Researcher: How does an antibody hold a patch where acidic side chains and arginines sit among glycines, prolines and a few aliphatic groups? That is the problem posed by this site on an antibiotic biosynthesis monooxygenase from Alphaproteobacteria.

The target is: MTAHIIETVTFRLEDGVSKQRFLETVAASTEFIKNRPGFIARRLSCGEDGTWVEHIEWATLEAAQSAAAALPKTESVRPFLDCINGPSAVLRHSVLAVSA

The starting Fv is: VH: QVQLQQSDAELVKPGASVKISCKASGYTSDDPILHWVKQKPEQGLEWIGYIDLEDGKTKYNEKFKGKATLTADKSSSTAYMQLNSLTSEDSAVYFCKMQRRQYWGQGTTLTVSS VL: DIVMTQSQKFMSTSLGNRVSVTCKASQNIYFKFAWFQQKPGQSPKTLIYSADIRHSGVPDRFTGSGSGTDFTLTINNVQSEDLAEYFCQQSYDPPYTFGGGTKLEIK

Co-folded model of the target and the binder:
Amino acid sequence: MTAHIIETVTFRLEDGVSKQRFLETVAASTEFIKNRPGFIARRLSCGEDGTWVEHIEWATLEAAQSAAAALPKTESVRPFLDCINGPSAVLRHSVLAVSA
Amino acid sequence: QVQLQQSDAELVKPGASVKISCKASGYTSDDPILHWVKQKPEQGLEWIGYIDLEDGKTKYNEKFKGKATLTADKSSSTAYMQLNSLTSEDSAVYFCKMQRRQYWGQGTTLTVSS
Amino acid sequence: DIVMTQSQKFMSTSLGNRVSVTCKASQNIYFKFAWFQQKPGQSPKTLIYSADIRHSGVPDRFTGSGSGTDFTLTINNVQSEDLAEYFCQQSYDPPYTFGGGTKLEIK
């Protein structure tokens, strides 16, 4: 199967981290993700309850998994990762069925 | 630069309560989380909990729920820790620490003695 | 609770030497990790945060390394003022636990 993969991560920020401060760190994470093999698109959103949703489209599951393994080792994204409450993060991969 | 100034040492009797303060000089709202830590020589360092100085939200180590109550006065940038029903096991040095900037207070020694 | 283990309680070295203090986490804590120095009679001082970032004013002879479960504080060119106890702490999942400490003696 060569269908694209959707990576969804739901997470909360660490206590004491404002939306503004977190968004300042996002630029480096965007540069990292954009340059990964197999990257297609990213959308990052926040609900009213403070839950964030990462939505990334990848060409393959292997591309998504490779990027996830490299992310914590990438120095430039450490401020972004520091803002995230690690235990709250839930990652899911699914096969893209419809795009409109 | 943030400086954390804690209240003076306390000598108290068993069963009493005490309230320890930590004033954050140079406080900024982008570093609102203040932690409390207990140190006994034989038992090392224990994390008690934290308080958000902007909105008063707290998180506690379960071990200290009911023992410690964290409060804050936002207008003076001061955190407080009240310790209740004191016993000799509460004799320790208590430190405050800012989360982001990583500065520590000088410590407040509590001695619980009959 | 995440257990932080400093297997060496005491270490002894000489001026100018290189020493390494280790700390192991009972689970992956990524880089949510710090090293503290406590000199006799003083409050702790943050040396390293985020596993390998030196805190302001810390000499570059102190370096942090590691991630995940295994962390090391390396002190190069040990000085007499490095006589202290060194503690690690995880900040990944509450309660934010400390290691038991490593006391460094300097001969």
């Amino acid at each position: 199967m060569t269908a694209h993969i959707i990576e969804t991560v739901t997470f909360r920020l660490e206590d004491g981290v404002s939306k503004q401060r977190f968004l300042e760190t996002v630029a480096a994470s965007t540069e990292f993700i954009k340059n990964r093999p197999g990257f297609i698109a990213r959308r990052l959103s926040c609900g009213e309850d403070g839950t964030w949703v990462e939505h990334i489209e990848w060409a393959t599951l292997e591309a998504a998994q490779s990027a996830a393994a490299a992310l914590p080792k990438t120095e430039s994204v450490r401020p972004f990762l520091d803002c995230i409450n690690g235990p709250s993060a839930v990652l899911r991969h699914s096969v893209l069925a419809v795009s409109a | 630069q943030v400086q954390l100034q804690q209240s003076d040492a306390e000598l108290v009797k068993p069963g009493a309560s005490v309230k320890i303060s930590c004033k954050a000089s140079g406080y900024t709202s982008d570093d609102p989380i203040l932690h409390w830590v207990k140190q006994k020589p034989e038992q090392g360092l224990e994390w008690i909990g934290y308080i958000d100085l902007e909105d008063g939200k707290t998180k506690y180590n379960e071990k200290f729920k009911g023992k410690a109550t964290l409060t804050a006065d936002k207008s003076s940038s001061t955190a407080y820790m009240q310790l209740n029903s004191l016993t000799s096991e509460d004799s320790a040095v208590y430190f405050c620490k800012m989360q982001r900037r990583q500065y520590w207070g000088q410590g407040t020694t509590l001695t619980v003695s009959s | 609770d995440i257990v932080m283990t400093q297997s060496q309680k005491f270490m002894s070295t000489s001026l100018g030497n290189r020493v390494s203090v280790t700390c192991k986490a009972s689970q992956n804590i990524y880089f949510k990790f710090a090293w503290f120095q406590q000199k006799p009679g003083q409050s702790p001082k943050t040396l390293i945060y985020s596993a390998d970032i030196r805190h302001s004013g810390v000499p570059d002879r102190f370096t942090g390394s590691g991630s995940g479960t295994d962390f090391t504080l390396t002190i190069n060119n040990v000085q007499s003022e490095d006589l202290a106890e060194y503690f690690c702490q995880q900040s990944y999942d509450p309660p934010y636990t400390f290691g038991g400490g490593t006391k460094l003696e300097i001969k």

Modeller: Every structure and binding outcome here is a prediction from modelled complexes, not a measurement. Numbering runs sequentially along each chain. At the start, VH meets the target's loop residues Asp15 and Gly16 and the helical Arg21. VL reaches the target's Glu14 and a largely helical stretch from Arg78 to Pro87.

Researcher: What happens with VH Ile33Leu plus VL Tyr92Lys?

Modeller: Predicted affinity decreases sharply from the start. VH Ile33 originally rests against target Asp15 and Gly16, and VL Tyr92 against Gly86 and Pro87. The variant cannot be placed reliably. Losing a ring that suits a flat glycine-proline surface may hurt, but either swap could be responsible.

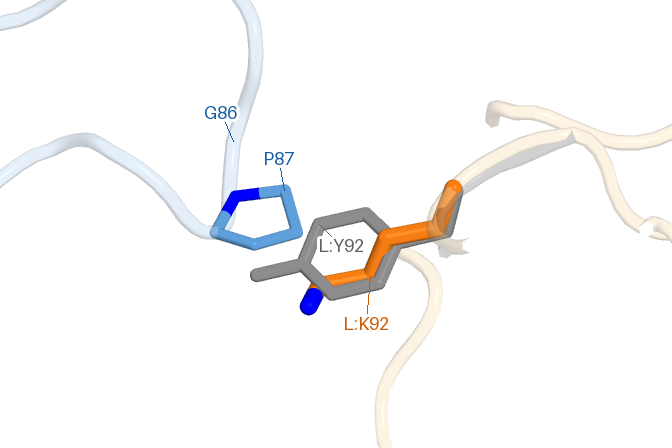
VL Tyr92Lys is overlaid on the earlier pose, with the old side chain gray, the new one orange, and target Gly86 and Pro87 blue. Only one of the repeated predictions is pictured each time, with dashes for its possible hydrogen bonds; some don't hold up in repeat predictions, and the text doesn't count them.

Researcher: And VH Ile33His with VL Lys32Tyr?

Modeller: The modelled interaction gets much weaker, and its geometry is uncertain. VL Lys32 normally forms a salt bridge with target Glu14 and hydrogen bonds to the backbone of Asp82 and Ile84. Tyrosine lacks that charge, while histidine makes VH position 33 more polar. Both could contribute.

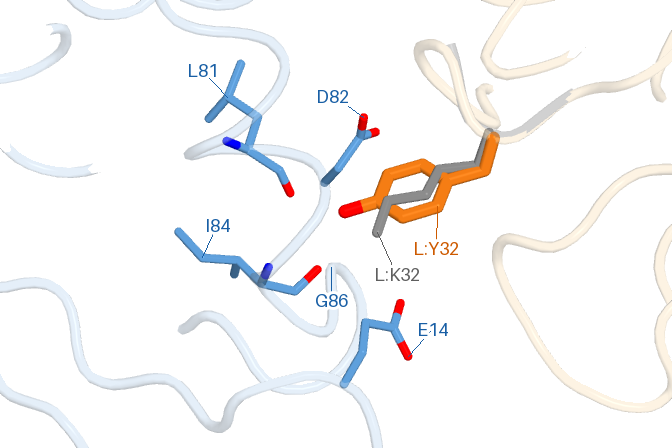
VL Lys32Tyr is overlaid on the earlier pose near target Glu14, Asp82 and Ile84.

Researcher: What about VH Arg100Phe with VL Phe31Trp?

Modeller: That pair badly underperforms in silico. In the starting design, VH Arg100 touches target Arg21 despite their like charges, and VL Phe31 lies against Arg78, Leu81 and Asp82. The new rings may fit poorly, though no dependable structure shows how.

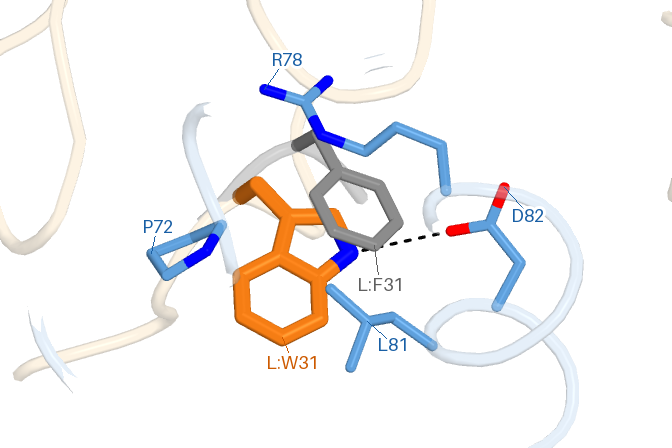
VL Phe31Trp appears with target Pro72, Arg78, Leu81 and Asp82.

Researcher: How does VH Asp30Thr fare alone?

Modeller: It is predicted to destabilize the complex greatly, leaving no clear binding orientation. This CDR-H1 aspartate hydrogen bonds to target Arg21 through its backbone, which threonine shares, so the contact doesn't explain the loss.

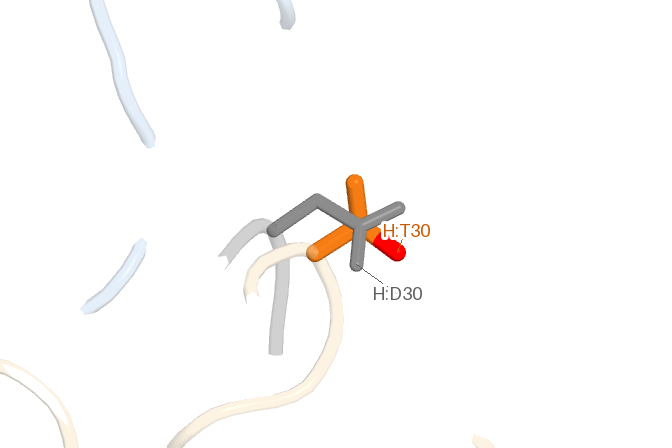
VH Asp30Thr is shown with no target residue close enough to draw.

Researcher: And VL Phe33Leu?

Modeller: Predicted affinity falls steeply. The phenylalanine has no consistent target contact, yet the variant's placement becomes unreliable. Perhaps the ring supports CDR-L1 and positions the neighbouring VL Lys32.

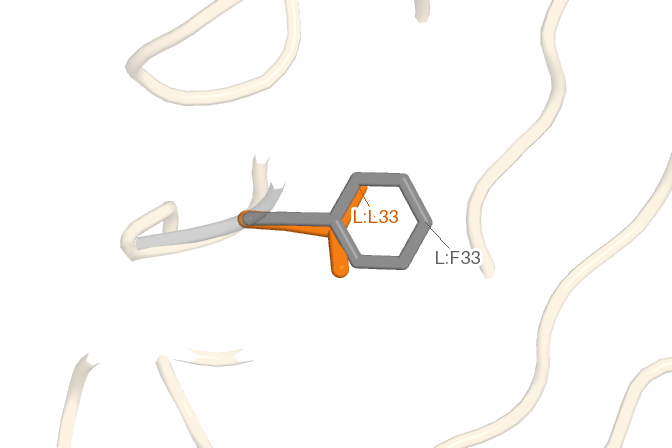
VL Phe33Leu appears without any nearby target residue.

Researcher: What does VH Arg100Ala do?

Modeller: It makes the modelled interaction far weaker, with no trustworthy pose. Alanine removes the like charge beside target Arg21, but also the long side chain touching it. That contact, or a role in shaping CDR-H3, may outweigh the repulsion.

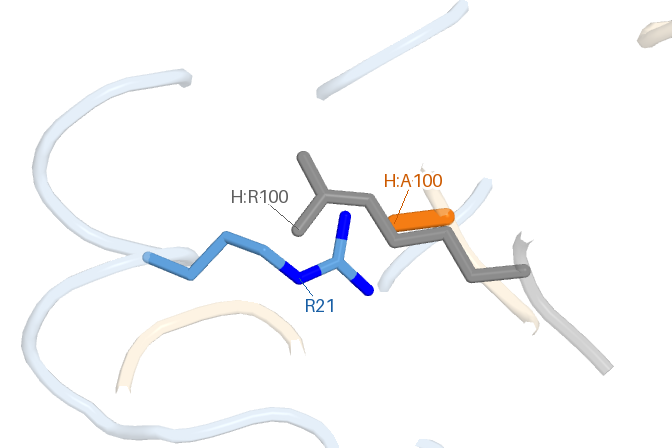
VH Arg100Ala is drawn beside target Arg21.

Researcher: The next step is VL Asp93Leu. What follows?

Modeller: A large decrease in predicted affinity. This CDR-L3 aspartate leans against target Pro87. Leucine might seem a natural partner for proline, but the variant has no well-defined placement. The position may prefer a polar side chain.

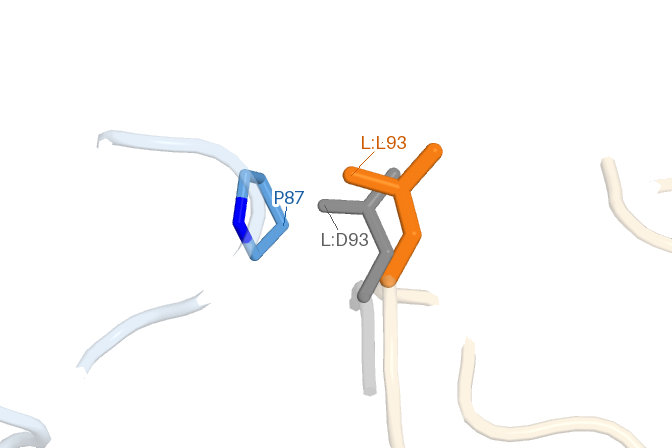
VL Asp93Leu is shown next to target Pro87.

Researcher: How about VL Asp52Asn with VL Tyr92Thr?

Modeller: Together they underperform the start by a wide margin in silico. Asparagine gives up the salt bridge to target Arg78, and threonine offers less surface than tyrosine to Gly86 and Pro87. The new arrangement is uncertain, and the two effects can't be separated.

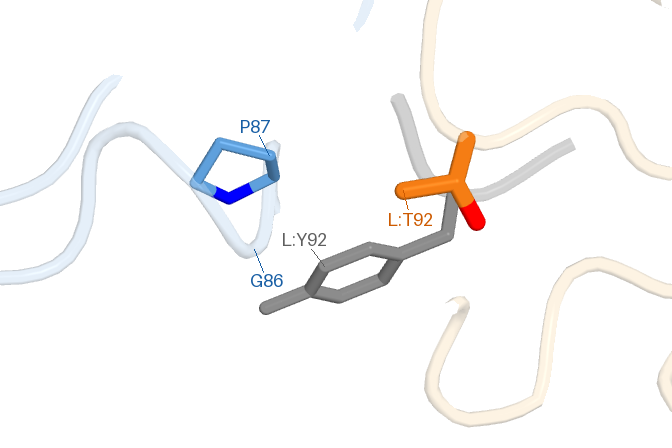
VL Tyr92Thr appears with target Gly86 and Pro87.

Researcher: What comes of VH Asp55Lys?

Modeller: Predicted affinity increases, making this the best design so far, and the swap carries forward. Neither residue at this CDR-H2 position contacts the target consistently. Reversing the charge may suit a loop that faces target Asp15, but no direct contact accounts for the gain.

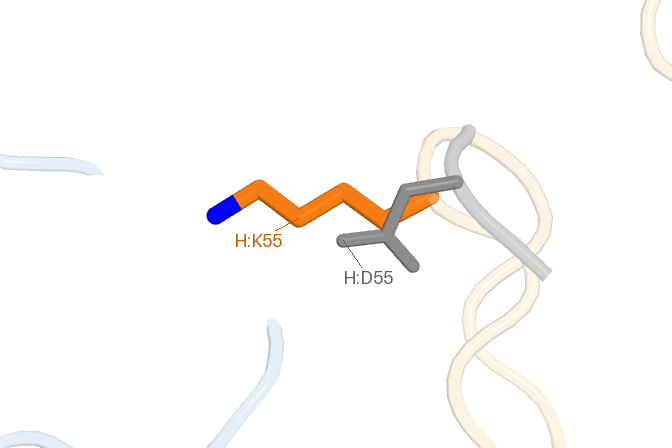
VH Asp55Lys is shown with no target residue within drawing range.

Researcher: On that background, what about VH Tyr50Pro with VL Tyr92Lys?

Modeller: They are predicted to destabilize the complex severely, and no reliable pose emerges. VH Tyr50 both touches and hydrogen bonds to target Asp15. Proline cannot donate that bond and may distort the backbone, while VL again loses its ring over Gly86 and Pro87.

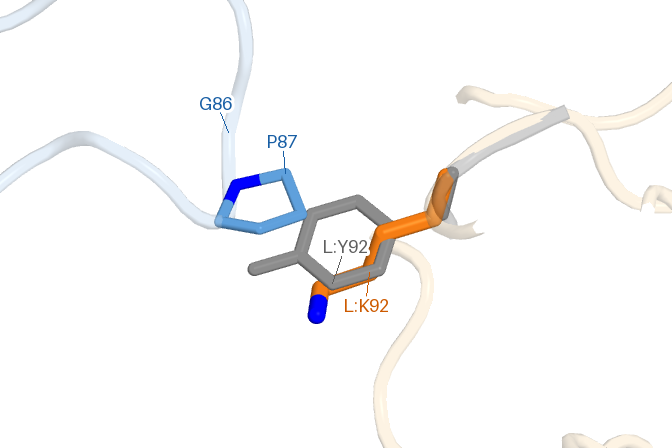
VL Tyr92Lys is superimposed on the earlier pose beside target Gly86 and Pro87.

Researcher: And VH Ile33Leu with VL Phe31Leu?

Modeller: The modelled interaction gets weaker. In the best design so far, VL Phe31 sits against target Pro72 and Arg78, and leucine keeps both partners. VH Leu33 likewise keeps Asp15 and Gly16, and VL Ile53 gains contact with Arg78. These contacts don't explain the decline, which may reflect finer differences in shape.

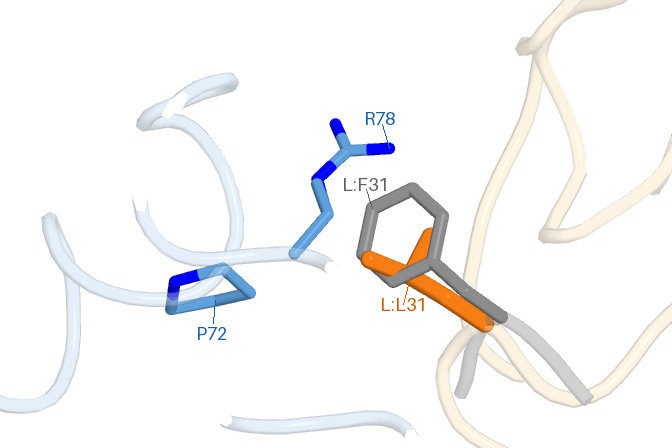
VL Phe31Leu is drawn with target Pro72 and Arg78.

Researcher: What if VL Asp52Asn comes with VL Tyr92Arg?

Modeller: Predicted affinity decreases greatly. VL Asn52 trades the salt bridge to target Arg78 for hydrogen bonds to Glu75 and Arg78. VL Arg92 still touches Gly86 but loses Pro87. New contacts from VL Tyr30, Phe31 and Lys32 to target Pro72, Lys73 and Asp82, respectively, apparently don't compensate.

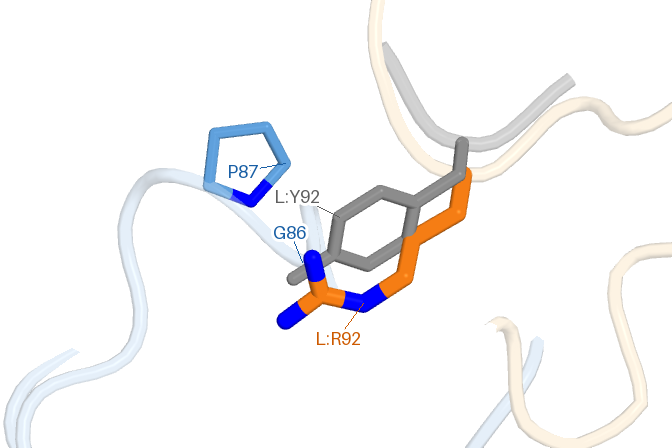
VL Tyr92Arg appears beside target Gly86 and Pro87.

Researcher: How do VH Lys57Tyr and VL Lys32Arg fare?

Modeller: The variant heavily underperforms in silico and can't be positioned with confidence. Tyrosine forfeits VH Lys57's salt bridge to target Asp15. Arginine keeps VL Lys32's charge, but its broad head may not fit among target Glu14 and the Asp82 and Ile84 backbones.

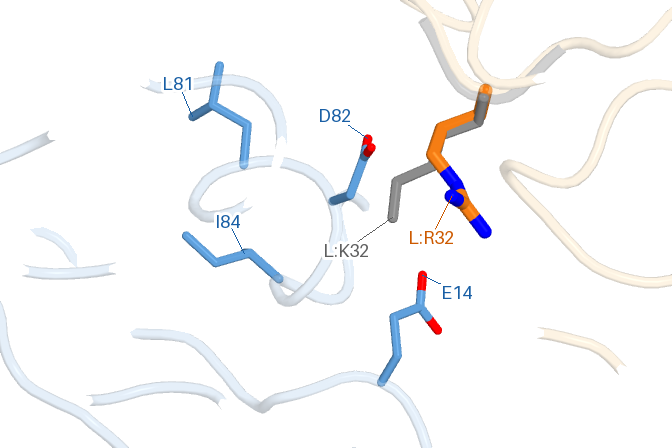
VL Lys32Arg is laid over the earlier pose with target Glu14, Leu81, Asp82 and Ile84.

Researcher: What about VL Phe31Leu with VL Asp52Thr?

Modeller: This outperforms the best design so far in silico, so both swaps stay. VL Leu31 retains target Pro72 and Arg78, and VL Thr52 replaces the Arg78 salt bridge with a hydrogen bond. VL Ser50 now also presses against Arg78, and VL Ile53 against Glu75, suggesting that CDR-L2 sits more snugly on the helix. Neither swap earns sole credit. Still, the salt bridge looks dispensable, which casts suspicion on the VL Tyr92 swaps that accompany Asp52Asn. Similarly, VH Ile33Leu becomes the likelier liability in its pairing with VL Phe31Leu.

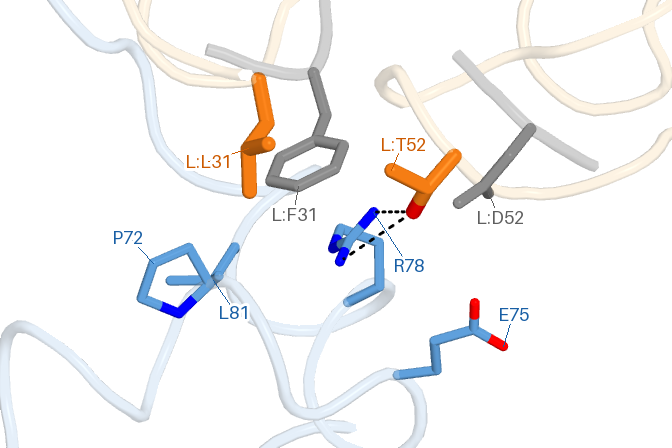
VL Phe31Leu and Asp52Thr are shown with target Pro72, Glu75, Arg78 and Leu81.

Researcher: From there, what do VL Tyr49His and VL Ser50Asp do?

Modeller: The modelled interaction becomes much weaker. Neither residue at framework position 49 steadily touches the target. VL Asp50 keeps its backbone hydrogen bond to target Arg78 but loses the packing there, and serine's hydrogen bond to Asp82 gives way to two neighbouring negative charges. VL Leu31 also loses Pro72, and VL Ile53 loses Glu75. Repulsion is a plausible cause, though the histidine may contribute.

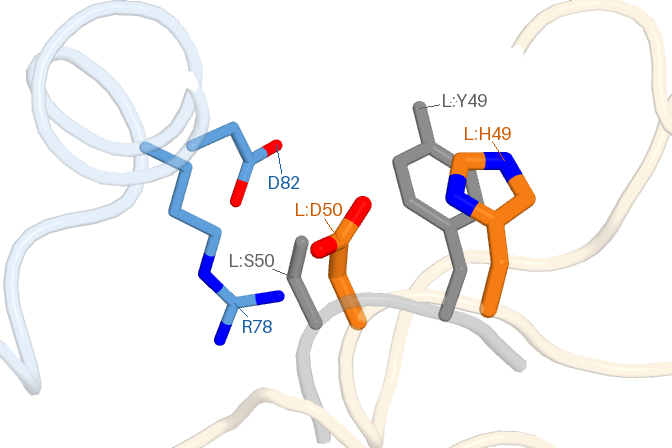
VL Ser50Asp and Tyr49His appear with target Arg78 and Asp82.

Researcher: And VL Tyr30Trp with VL Asp93Gln?

Modeller: They are predicted to stabilize the complex, and both are kept. VL Tyr30 makes no lasting contact, whereas tryptophan spreads across target Ile84, Gly86 and Ala89. VL Gln93 only grazes Pro87, where aspartate rests against it. The larger ring covering a nonpolar patch is the likelier source of the gain, but this step doesn't isolate it.

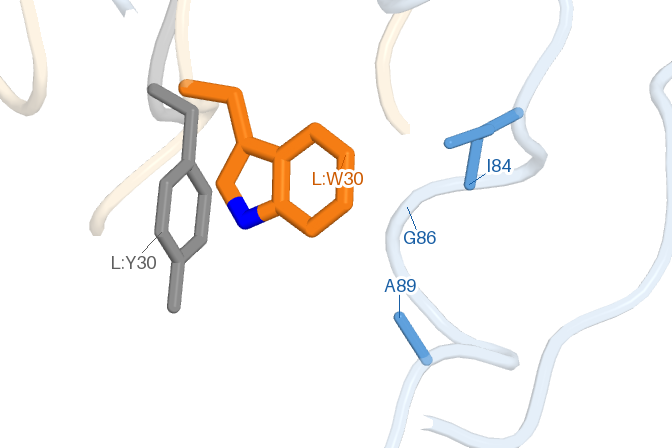
VL Tyr30Trp is drawn with target Ile84, Gly86 and Ala89.

Researcher: Which design is best overall?

Modeller: The one combining VH Asp55Lys with VL Tyr30Trp, Phe31Leu, Asp52Thr and Asp93Gln. It far outperforms the start in silico, and its interface is predicted with confidence.

Its sequence is: VH: QVQLQQSDAELVKPGASVKISCKASGYTSDDPILHWVKQKPEQGLEWIGYIDLEKGKTKYNEKFKGKATLTADKSSSTAYMQLNSLTSEDSAVYFCKMQRRQYWGQGTTLTVSS VL: DIVMTQSQKFMSTSLGNRVSVTCKASQNIWLKFAWFQQKPGQSPKTLIYSATIRHSGVPDRFTGSGSGTDFTLTINNVQSEDLAEYFCQQSYQPPYTFGGGTKLEIK

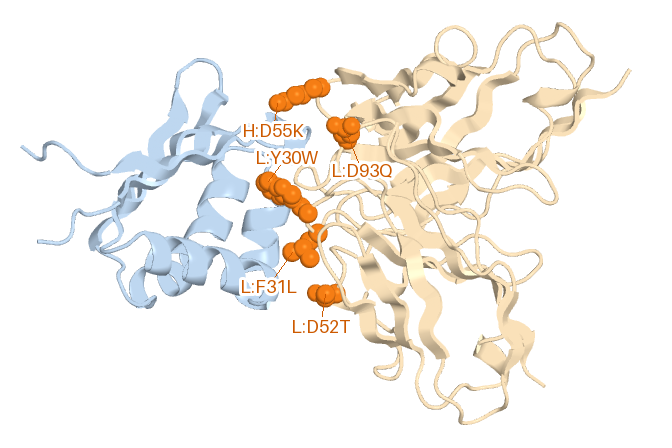
The whole final complex shows the target in pale blue, the binder in pale orange, and side chains that differ from the start as orange spheres.

Researcher: So what does this target want from a binder?

Modeller: The predictions favor lysines facing its acidic loop: VL Lys32 at Glu14, also bonding to the Asp82 and Ile84 backbones, and VH Lys57 at Asp15. VH Tyr50 adds a hydrogen bond to Asp15, while VH Pro32 and Ile33 supply compact nonpolar cover over Gly16. They also favor aromatic rings at VL positions 30 and 92, covering target Ile84, Gly86, Pro87 and Ala89. Around target Arg78, the preferred combination is the small, neutral hydroxyl residues VL Ser50 and Thr52, flanked by aliphatic VL Leu31 and Ile53. Away from direct contact, lysine does better than aspartate at VH position 55.

The models argue against an acid beside target Asp82 and against replacing VL Tyr92, VL Lys32 or VH Ile33, though that evidence comes from paired swaps. Single swaps warn against leucine at VL position 93, where polar glutamine is tolerated in the final design, and against VH Asp30Thr, VH Arg100Ala and VL Phe33Leu. Even a side chain that looks idle or electrostatically awkward may be supporting the predicted complex.